# A nanobody against a Paraglaciecola peroxiredoxin, swap by swap

The target is a peroxiredoxin from Paraglaciecola: MNYEKLTPGANFPSIQVLDKEGKTQSLVAPQQADNWTLLVVYRGVHCPICSKYLTQLQEMRSQFQDINVDIVAVSADSVEQLNTKLADVSVEFPVYAGLNKDHMRKLGLYVSQPTSDAETDHDFPEPGLFVINNDNKVQVLEIANSPFVRPDLKMLVSGLGYTRKNNYPIRGTKTI

The starting nanobody (VHH): EVQLVESGGGLVQAGGSLRLSCVASGITIKDDIMAWYRQPPGNERDWVATIEGSKTYYADSVKGRFTVSRDNAKNTLYLQMNSLEPEDTATYYCWDKDDDIWGQGTLVTVSS

Folding the sequences together gives this model.
Amino acid sequence: MNYEKLTPGANFPSIQVLDKEGKTQSLVAPQQADNWTLLVVYRGVHCPICSKYLTQLQEMRSQFQDINVDIVAVSADSVEQLNTKLADVSVEFPVYAGLNKDHMRKLGLYVSQPTSDAETDHDFPEPGLFVINNDNKVQVLEIANSPFVRPDLKMLVSGLGYTRKNNYPIRGTKTI
Amino acid sequence: EVQLVESGGGLVQAGGSLRLSCVASGITIKDDIMAWYRQPPGNERDWVATIEGSKTYYADSVKGRFTVSRDNAKNTLYLQMNSLEPEDTATYYCWDKDDDIWGQGTLVTVSS
């Protein structure tokens, strides 16, 4: 089997997902031409730690907006499971359902099988965080195998502010 | 080769019904998320309905009048359209979200 993982500076793939109403949406759709996208891939409705992270994203949304960064989140959940999560987590940024295994492979995400039928009914991604710039290039890429280790959002918003202000180049692009 | 082929479009009077079919080949749609879209003349493509497992979702403009379903034995997605209105005039497309494949479309014209 031959596959390629997403790398810094690569074009972000075109991915279609479902919103809370079951309508299809492009995963990355910046509100303005110069906006960057902060994409958070979370484990799903079964993940209380994910709820804390989504809440923190909402609390910090204005700080990201101040540097022209839109926030979006996605999981491999169904629309029904998404609406269950959104009943408990009040966020104003888009949260999508329907990330599939082909998408997870293209993004380089680690995938877990449920530990039991009580946990959830499908395989799901472990955490991922991506920043996509206004040229559709991967600016930041953080992929984890553990739900307990998450990027620090205060450091991220500060670093992205510096990056945008100074036109700091995308790092990690050297091949070896 | 992977294809989605819509059929069942045509001319119908307001208040009438049509059933659209979308036959898949080269893929199995049984567990796929599938959707119907429509493109009215001179307008952008609009979402109509989604099927996800046993759950169905509809745009507000078609709720109660349209029903999406699938027949796994025939590898076919359906859109039952009842109480048709002139505003339903469009080219209707099926879409397999999981394979990111569109059909070529079937034209529905609703006369007043």
């Amino acid at each position: 089997m031959n596959y390629e993982k997403l790398t810094p500076g690569a074009n972000f793939p075109s991915i279609q997902v479902l919103d809370k109403e079951g309508k299809t949406q492009s995963l990355v759709a910046p509100q303005q031409a110069d906006n960057w996208t902060l994409l958070v891939v979370y484990r799903g409705v079964h993940c209380p730690i994910c709820s804390k992270y989504l809440t923190q994203l909402q609390e910090m949304r204005s700080q990201f907006q101040d540097i022209n960064v839109d926030i979006v989140a996605v999981s491999a959940d169904s629309v029904e499971q998404l609406n269950t999560k959104l009943a408990d987590v009040s966020v104003e940024f888009p949260v999508y359902a329907g990330l599939n295994k082909d998408h997870m492979r293209k993004l380089g995400l680690y995938v877990s099988q449920p530990t039991s039928d009580a946990e959830t009914d499908h395989d799901f991604p472990e955490p991922g965080l991506f920043v996509i710039n206004n040229d559709n290039k991967v600016q930041v890429l953080e992929i984890a195998n553990s739900p307990f280790v998450r990027p620090d959002l205060k450091m991220l918003v500060s670093g992205l502010g510096y990056t945008r202000k100074n036109n700091y180049p995308i790092r990690g692009t050297k091949t070896i | 080769e992977v294809q989605l082929v819509e059929s069942g479009g045509g001319l119908v009077q307001a208040g009438g019904s049509l059933r659209l079919s979308c036959v898949a080949s080269g893929i199995t749609i049984k567990d796929d998320i599938m959707a119907w879209y429509r493109q009215p003349p001179g307008n952008e493509r609009d979402w109509v309905a989604t099927i996800e497992g046993s759950k169905t979702y509809y745009a507000d403009s078609v709720k109660g009048r349209f029903t999406v379903s699938r027949d796994n034995a025939k590898n076919t997605l359906y859109l039952q359209m009842n109480s048709l209105e002139p505003e339903d005039t469009a080219t209707y497309y099926c879409w397999d979200k999981d394979d990111d494949i569109w059909g070529q479309g079937t034209l529905v014209t609703v006369s007043s």

All structures and outcomes here come from computed predictions of the interface, and no affinity has been measured. Numbering runs sequentially along each chain, without an antibody scheme.

## The site

The target offers strand residues Gln16, Leu18 and Gly22 to Thr24, helical Val79 and Glu80, and loop residues including Glu21, Ser78, Gly98, Asn100 and Asp121. The nanobody meets this surface with all three CDR loops and with framework residues Tyr37 and Trp47. Each mutant is made from, and compared with, the best design so far, called the baseline.

## Ile33Val

The binder's Ile33, in CDR1, rests against target Leu18. Shortened to valine, it gives a mutant that ranks better and becomes the baseline. Val33 still touches Leu18, so the contacts do not explain the gain, though a smaller hydrophobe may fit more comfortably.

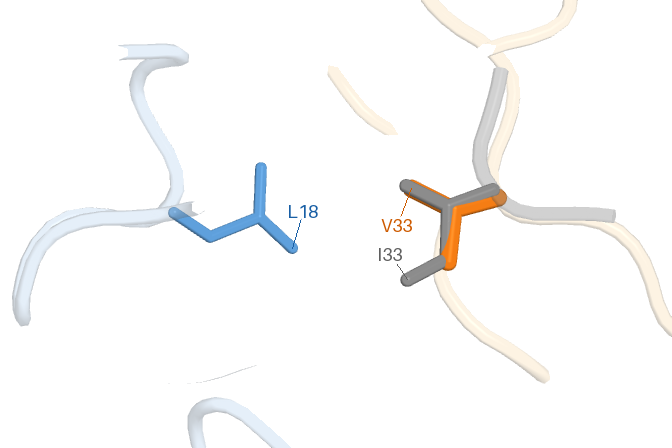
Ile33Val beside Leu18, with the old side chain gray, the new one orange and target residues blue. The close-ups each come from a single predicted structure, whose polar contacts are dashed; the discussion ignores those that don't recur across predictions.

## Glu52Gln and Lys97Leu

In CDR2, Glu52 lies against target Ser78 and Val79 and hydrogen-bonds to the Val79 backbone. In CDR3, Lys97 touches target Val17 and Leu18 and hydrogen-bonds to the Gly98 backbone.

This mutant scores below the baseline. Gln52 now touches Leu18 instead, and Leu97 meets Thr24. Losing both backbone hydrogen bonds may be the cost, but the two swaps cannot be judged separately.

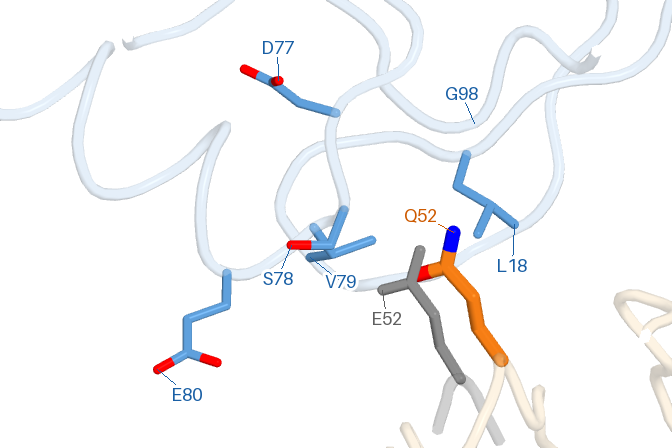
Glu52Gln with target Leu18, Ser78 and Val79.

## Asp98His

The binder's Asp98, in CDR3, hydrogen-bonds to target Asn100. Histidine here is predicted to be very damaging. It loses that bond and only grazes target Asp102. Elsewhere, Tyr37 gains packing against target Thr24, while Lys97 trades its Val17 contact for packing against Gly98. The ring probably cannot reproduce the carboxylate's bonding geometry.

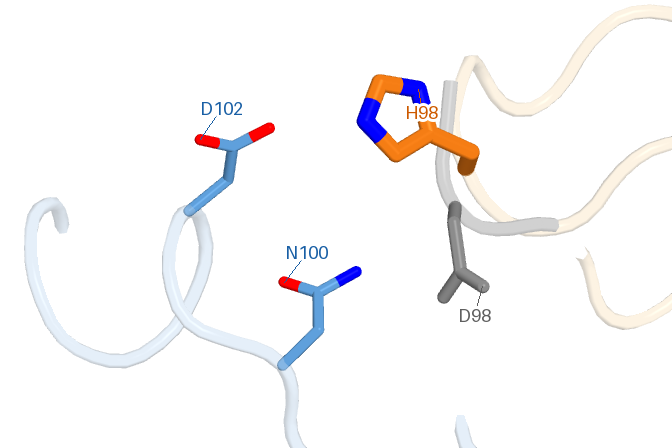
Asp98His near target Asn100 and Asp102.

## Asp98Asn

Asparagine keeps the shape of the aspartate that bonds to target Asn100, but removes its charge. The mutant ranks far worse, and Asn98 makes no lasting contact with the target. Since size hardly changes, the charged carboxylate, a strong hydrogen-bond acceptor, seems to be what matters.

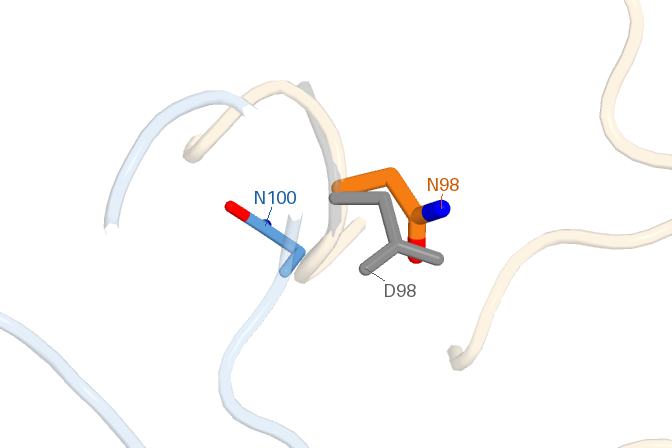
Asp98Asn beside target Asn100.

## Glu52Phe

Phenylalanine replaces the glutamate that touches target Ser78 and bonds to the Val79 backbone. The swap is predicted to diminish binding sharply, and the complex cannot be modelled with confidence. A bulky ring with no hydrogen-bonding group probably suits this spot poorly.

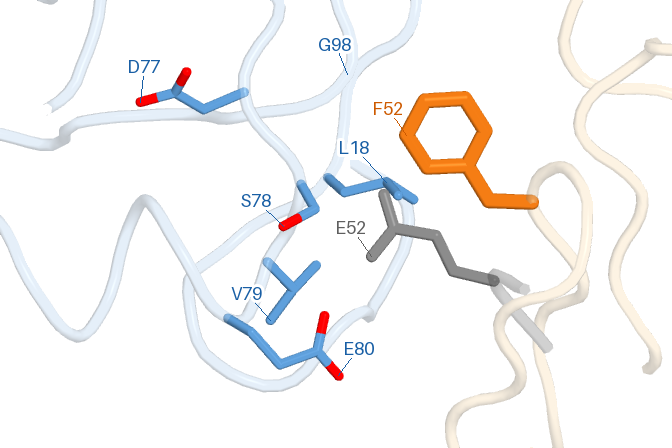
Glu52Phe with target Ser78, Val79 and Glu80.

## Tyr57Pro

Tyr57, in CDR2, spreads across target Glu21, Gly22 and Val79. With proline there, the mutant scores far below the baseline, and no reliable binding arrangement emerges. Proline removes the broad aromatic surface and may also distort the binder's backbone.

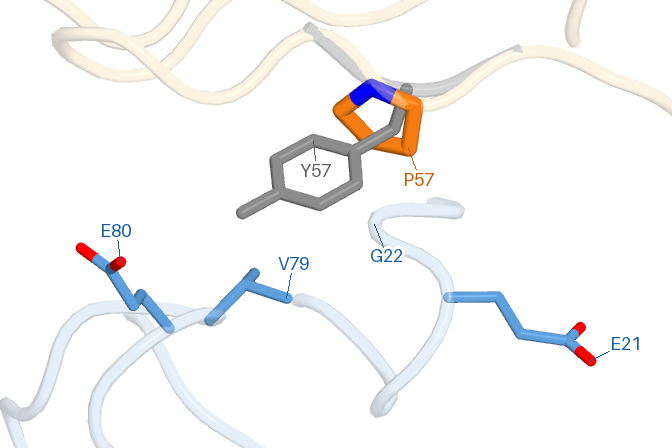
Tyr57Pro, laid onto the earlier design's pose, near target Glu21, Gly22 and Val79.

## Glu52Gln and Asp99Tyr

Glu52, the partner of target Ser78 and Val79, again becomes glutamine. It is paired with a tyrosine at CDR3 Asp99, which has no persistent target contact.

The mutant is predicted to bind far worse, and its placement is uncertain. The earlier Gln52 mutant still formed a defined interface, so Tyr99 may be upsetting the loop, although neither swap is isolated.

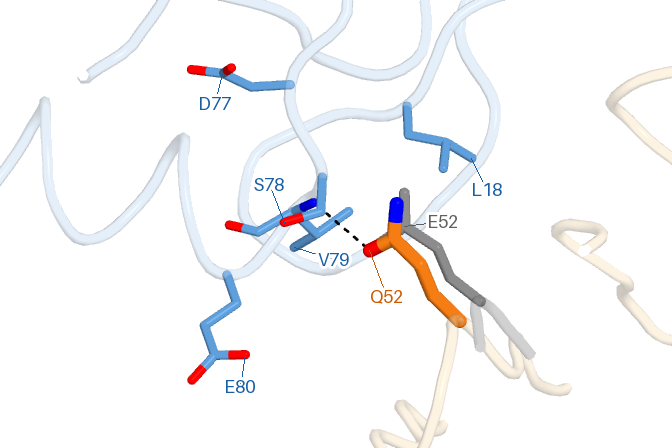
Glu52Gln near target Ser78 and Val79.

## Thr50Asn and Lys97Leu

Thr50, in CDR2, hydrogen-bonds to the backbone of target Gly22, while Lys97 bonds to the Gly98 backbone and touches Val17 and Leu18. Changing both ranks far worse and leaves no trustworthy model of the complex. Asparagine is polar, but its amide sits farther out than threonine's hydroxyl and may miss Gly22. Leu97 may contribute too.

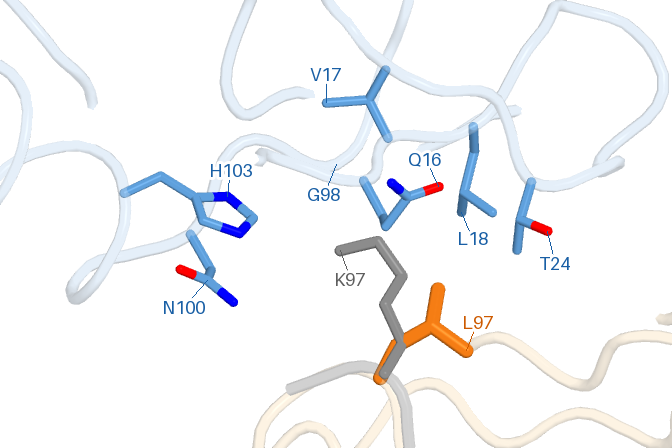
Lys97Leu, laid onto the earlier design's pose, with target Leu18, Thr24 and Gly98.

## Tyr57Leu

Leucine puts a branched hydrophobe where the tyrosine covers target Glu21, Gly22 and Val79. The swap is predicted to be severely damaging, with no dependable docking. Taken with proline, this suggests that hydrophobicity is not enough, and that tyrosine's broad, flat ring suits the exposed backbone around a glycine.

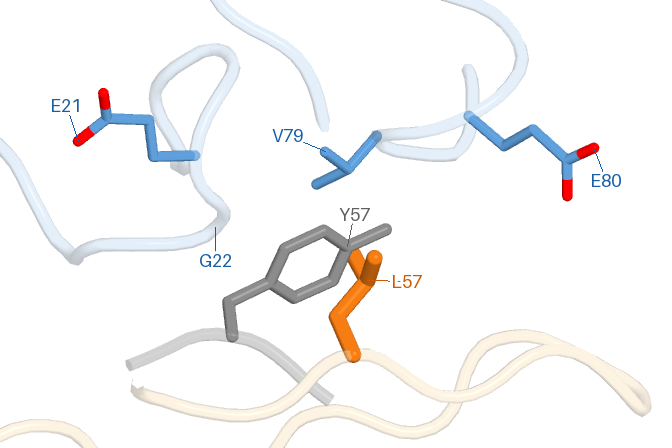
Tyr57Leu against target Glu21, Gly22 and Val79.

## Gly53Lys and Ser54Gly

Neither Gly53 nor Ser54, neighbours in CDR2, makes steady contact with the target. Swapping them together is predicted to boost binding, and the mutant becomes the baseline, carrying Val33, Lys53 and Gly54.

Lys53 reaches target Ser78 and forms a salt bridge with Asp121, while Gly54 makes no regular contact. The new charge pair is a plausible explanation, but glycine may also help the loop turn, and the effects are not separated.

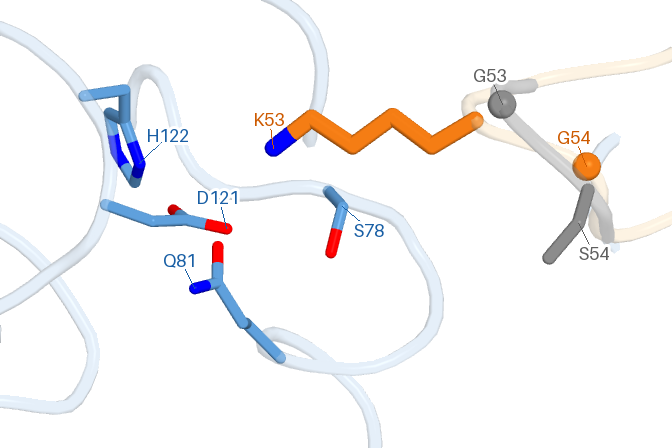
Gly53Lys and Ser54Gly near target Ser78 and Asp121.

## Glu52Met and Asp98Lys

These swaps replace two acidic residues: Glu52, bonded to the target's Val79 backbone, and Asp98, bonded to Asn100. The mutant scores far below the baseline and cannot be placed confidently. Methionine hydrogen-bonds poorly, and lysine reverses a charge that already seems important. Either could account for the drop.

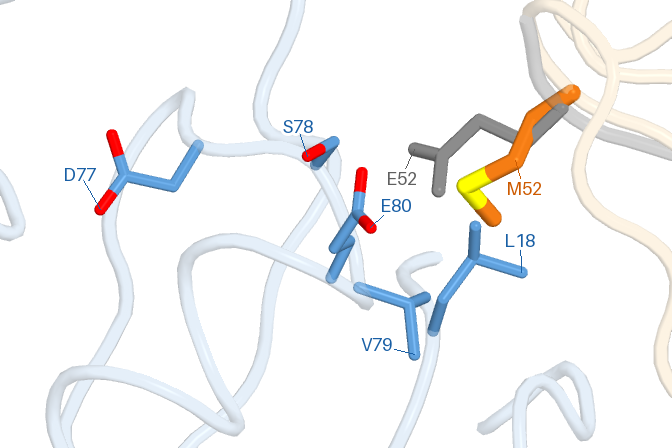
Glu52Met, laid onto the earlier design's pose, beside target Ser78 and Val79.

## Val33Ile and Thr50Asn

Val33, against target Leu18, reverts to isoleucine, and Thr50, bonded to the Gly22 backbone, becomes asparagine. This combination is predicted to bind much worse, and the modelled interface is unreliable. The starting design docks with Ile33, whereas both Asn50 mutants lack a clear pose, so Asn50 is the likelier cause.

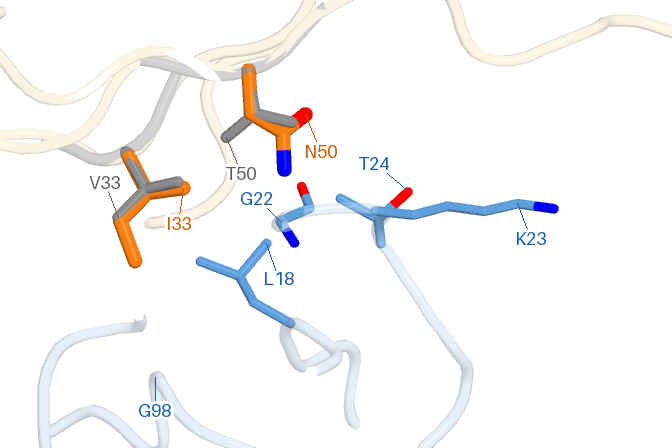
Thr50Asn and Val33Ile, laid onto the earlier design's pose, with target Leu18 and Gly22.

## Tyr57His and Lys97Trp

Tyr57 covers target Glu21, Gly22 and Val79, and Lys97 runs past Val17 and Leu18 to bond with the Gly98 backbone. With histidine and tryptophan in their places, the mutant ranks far worse and has no convincing pose. Histidine's smaller, more polar ring may cover too little, tryptophan may crowd its surroundings, or both.

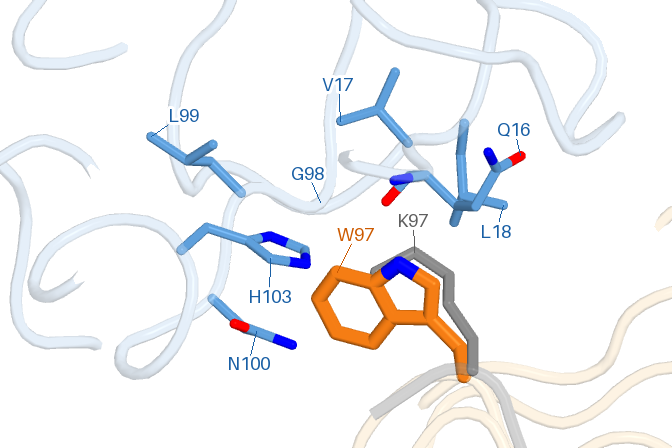
Lys97Trp, laid onto the earlier design's pose, near target Val17, Leu18 and Gly98.

## Thr50His and Trp95Asn

Thr50 supplies the bond to the target's Gly22 backbone, and Trp95, in CDR3, lies against Gln16 and Thr24. The pair of swaps is predicted to diminish binding greatly, leaving the nanobody's position unresolved. Histidine may be too large for threonine's place, and asparagine gives up most of tryptophan's packing surface. Their shares are unknown.

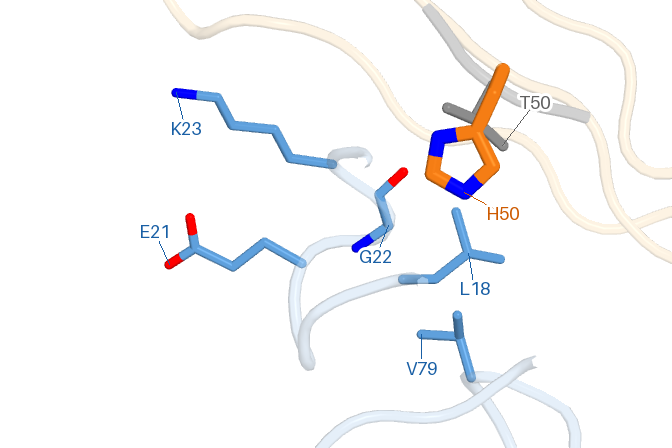
Thr50His, laid onto the earlier design's pose, near target Leu18, Gly22 and Lys23.

## Lys53Gly and Lys97Leu

Lys53 touches target Ser78 and pairs with Asp121, while Lys97 contacts Val17, Leu18 and the Gly98 backbone. Replacing both is predicted to be tolerated: the mutant ranks about level, and the baseline stays.

Gly53 loses the lysine's contacts, and Leu97 settles against target Thr24. A gain at 97 might offset a loss at 53, or both effects might be small. Either way, neither lysine is indispensable here.

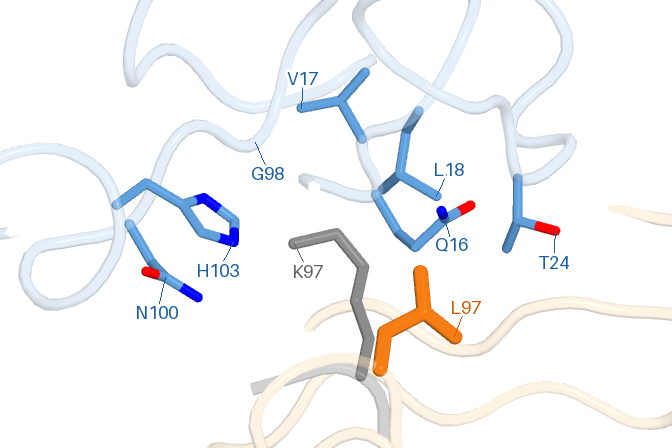
Lys97Leu with target Leu18, Thr24 and Gly98.

## Glu52Gln and Lys97Leu alongside Lys53 and Gly54

This pair of swaps returns on a baseline with a changed CDR2. Glu52 touches target Ser78 and bonds to the Val79 backbone, and Lys97 touches Val17 and Leu18 and bonds to the Gly98 backbone.

The pair is now predicted to be advantageous, and the mutant becomes the baseline. Gln52 keeps both of glutamate's contacts, Leu97 nestles against target Leu18 and Thr24, and Thr50 also gains contact with Leu18. Added hydrophobic packing may outweigh the lost Gly98 bond.

The same swaps scored below the baseline when Gly53 and Ser54 were present. Perhaps Lys53 and Gly54 hold the loop so that Gln52 stays on Val79. A swap's value can depend on its neighbours.

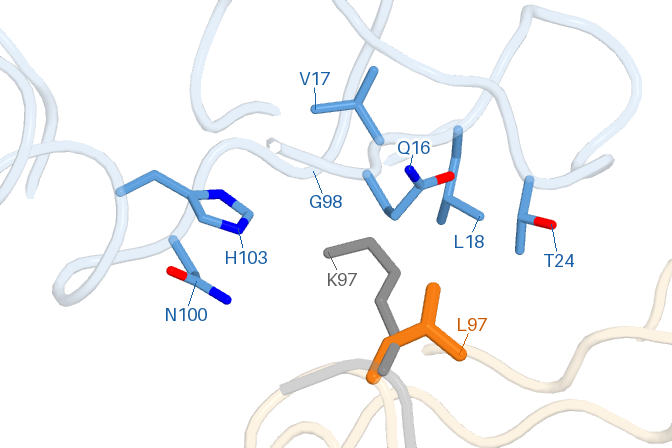
Lys97Leu among target Val17, Leu18 and Thr24.

## The resulting design

The best design overall carries Ile33Val, Glu52Gln, Gly53Lys, Ser54Gly and Lys97Leu. It ranks far better than the start, and its interface is predicted with confidence.

Its sequence is: EVQLVESGGGLVQAGGSLRLSCVASGITIKDDVMAWYRQPPGNERDWVATIQKGKTYYADSVKGRFTVSRDNAKNTLYLQMNSLEPEDTATYYCWDLDDDIWGQGTLVTVSS

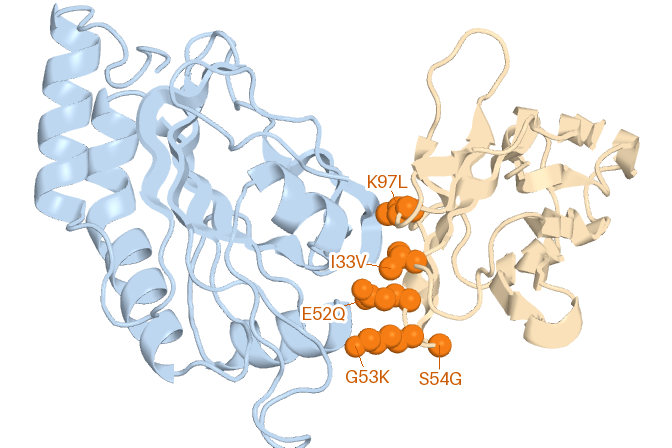
The whole final complex, with the target pale blue, the binder pale orange and the side chains that differ from the start as orange spheres.

## What this target wants from a binder

The predictions favor modest-sized side chains around target Leu18, supplied by the binder's Val33, Thr50 and Leu97. Aromatics cover the nearby surface: Tyr57 over Glu21, Gly22 and Val79, Trp47 over Gly22 and Lys23, and Trp95 and Tyr37 at Thr24. Of these four, only Tyr57 is tested alone.

The favored polar contacts are Asp98 to target Asn100, Thr50 to the Gly22 backbone, and glutamate or glutamine at 52 to the Val79 backbone. Glutamine comes out ahead only in company with Lys53, Gly54 and Leu97. Binder lysines at 53 and 55 pair with target Asp121 and Glu80, though the first can be traded away and the second is untested.

The predictions argue most clearly against replacing Asp98, even with asparagine, putting proline or leucine at 57, or putting phenylalanine at 52. Replacing Thr50 or Trp95, or introducing Trp97 or Tyr99, also looks risky, but that evidence comes only from paired swaps.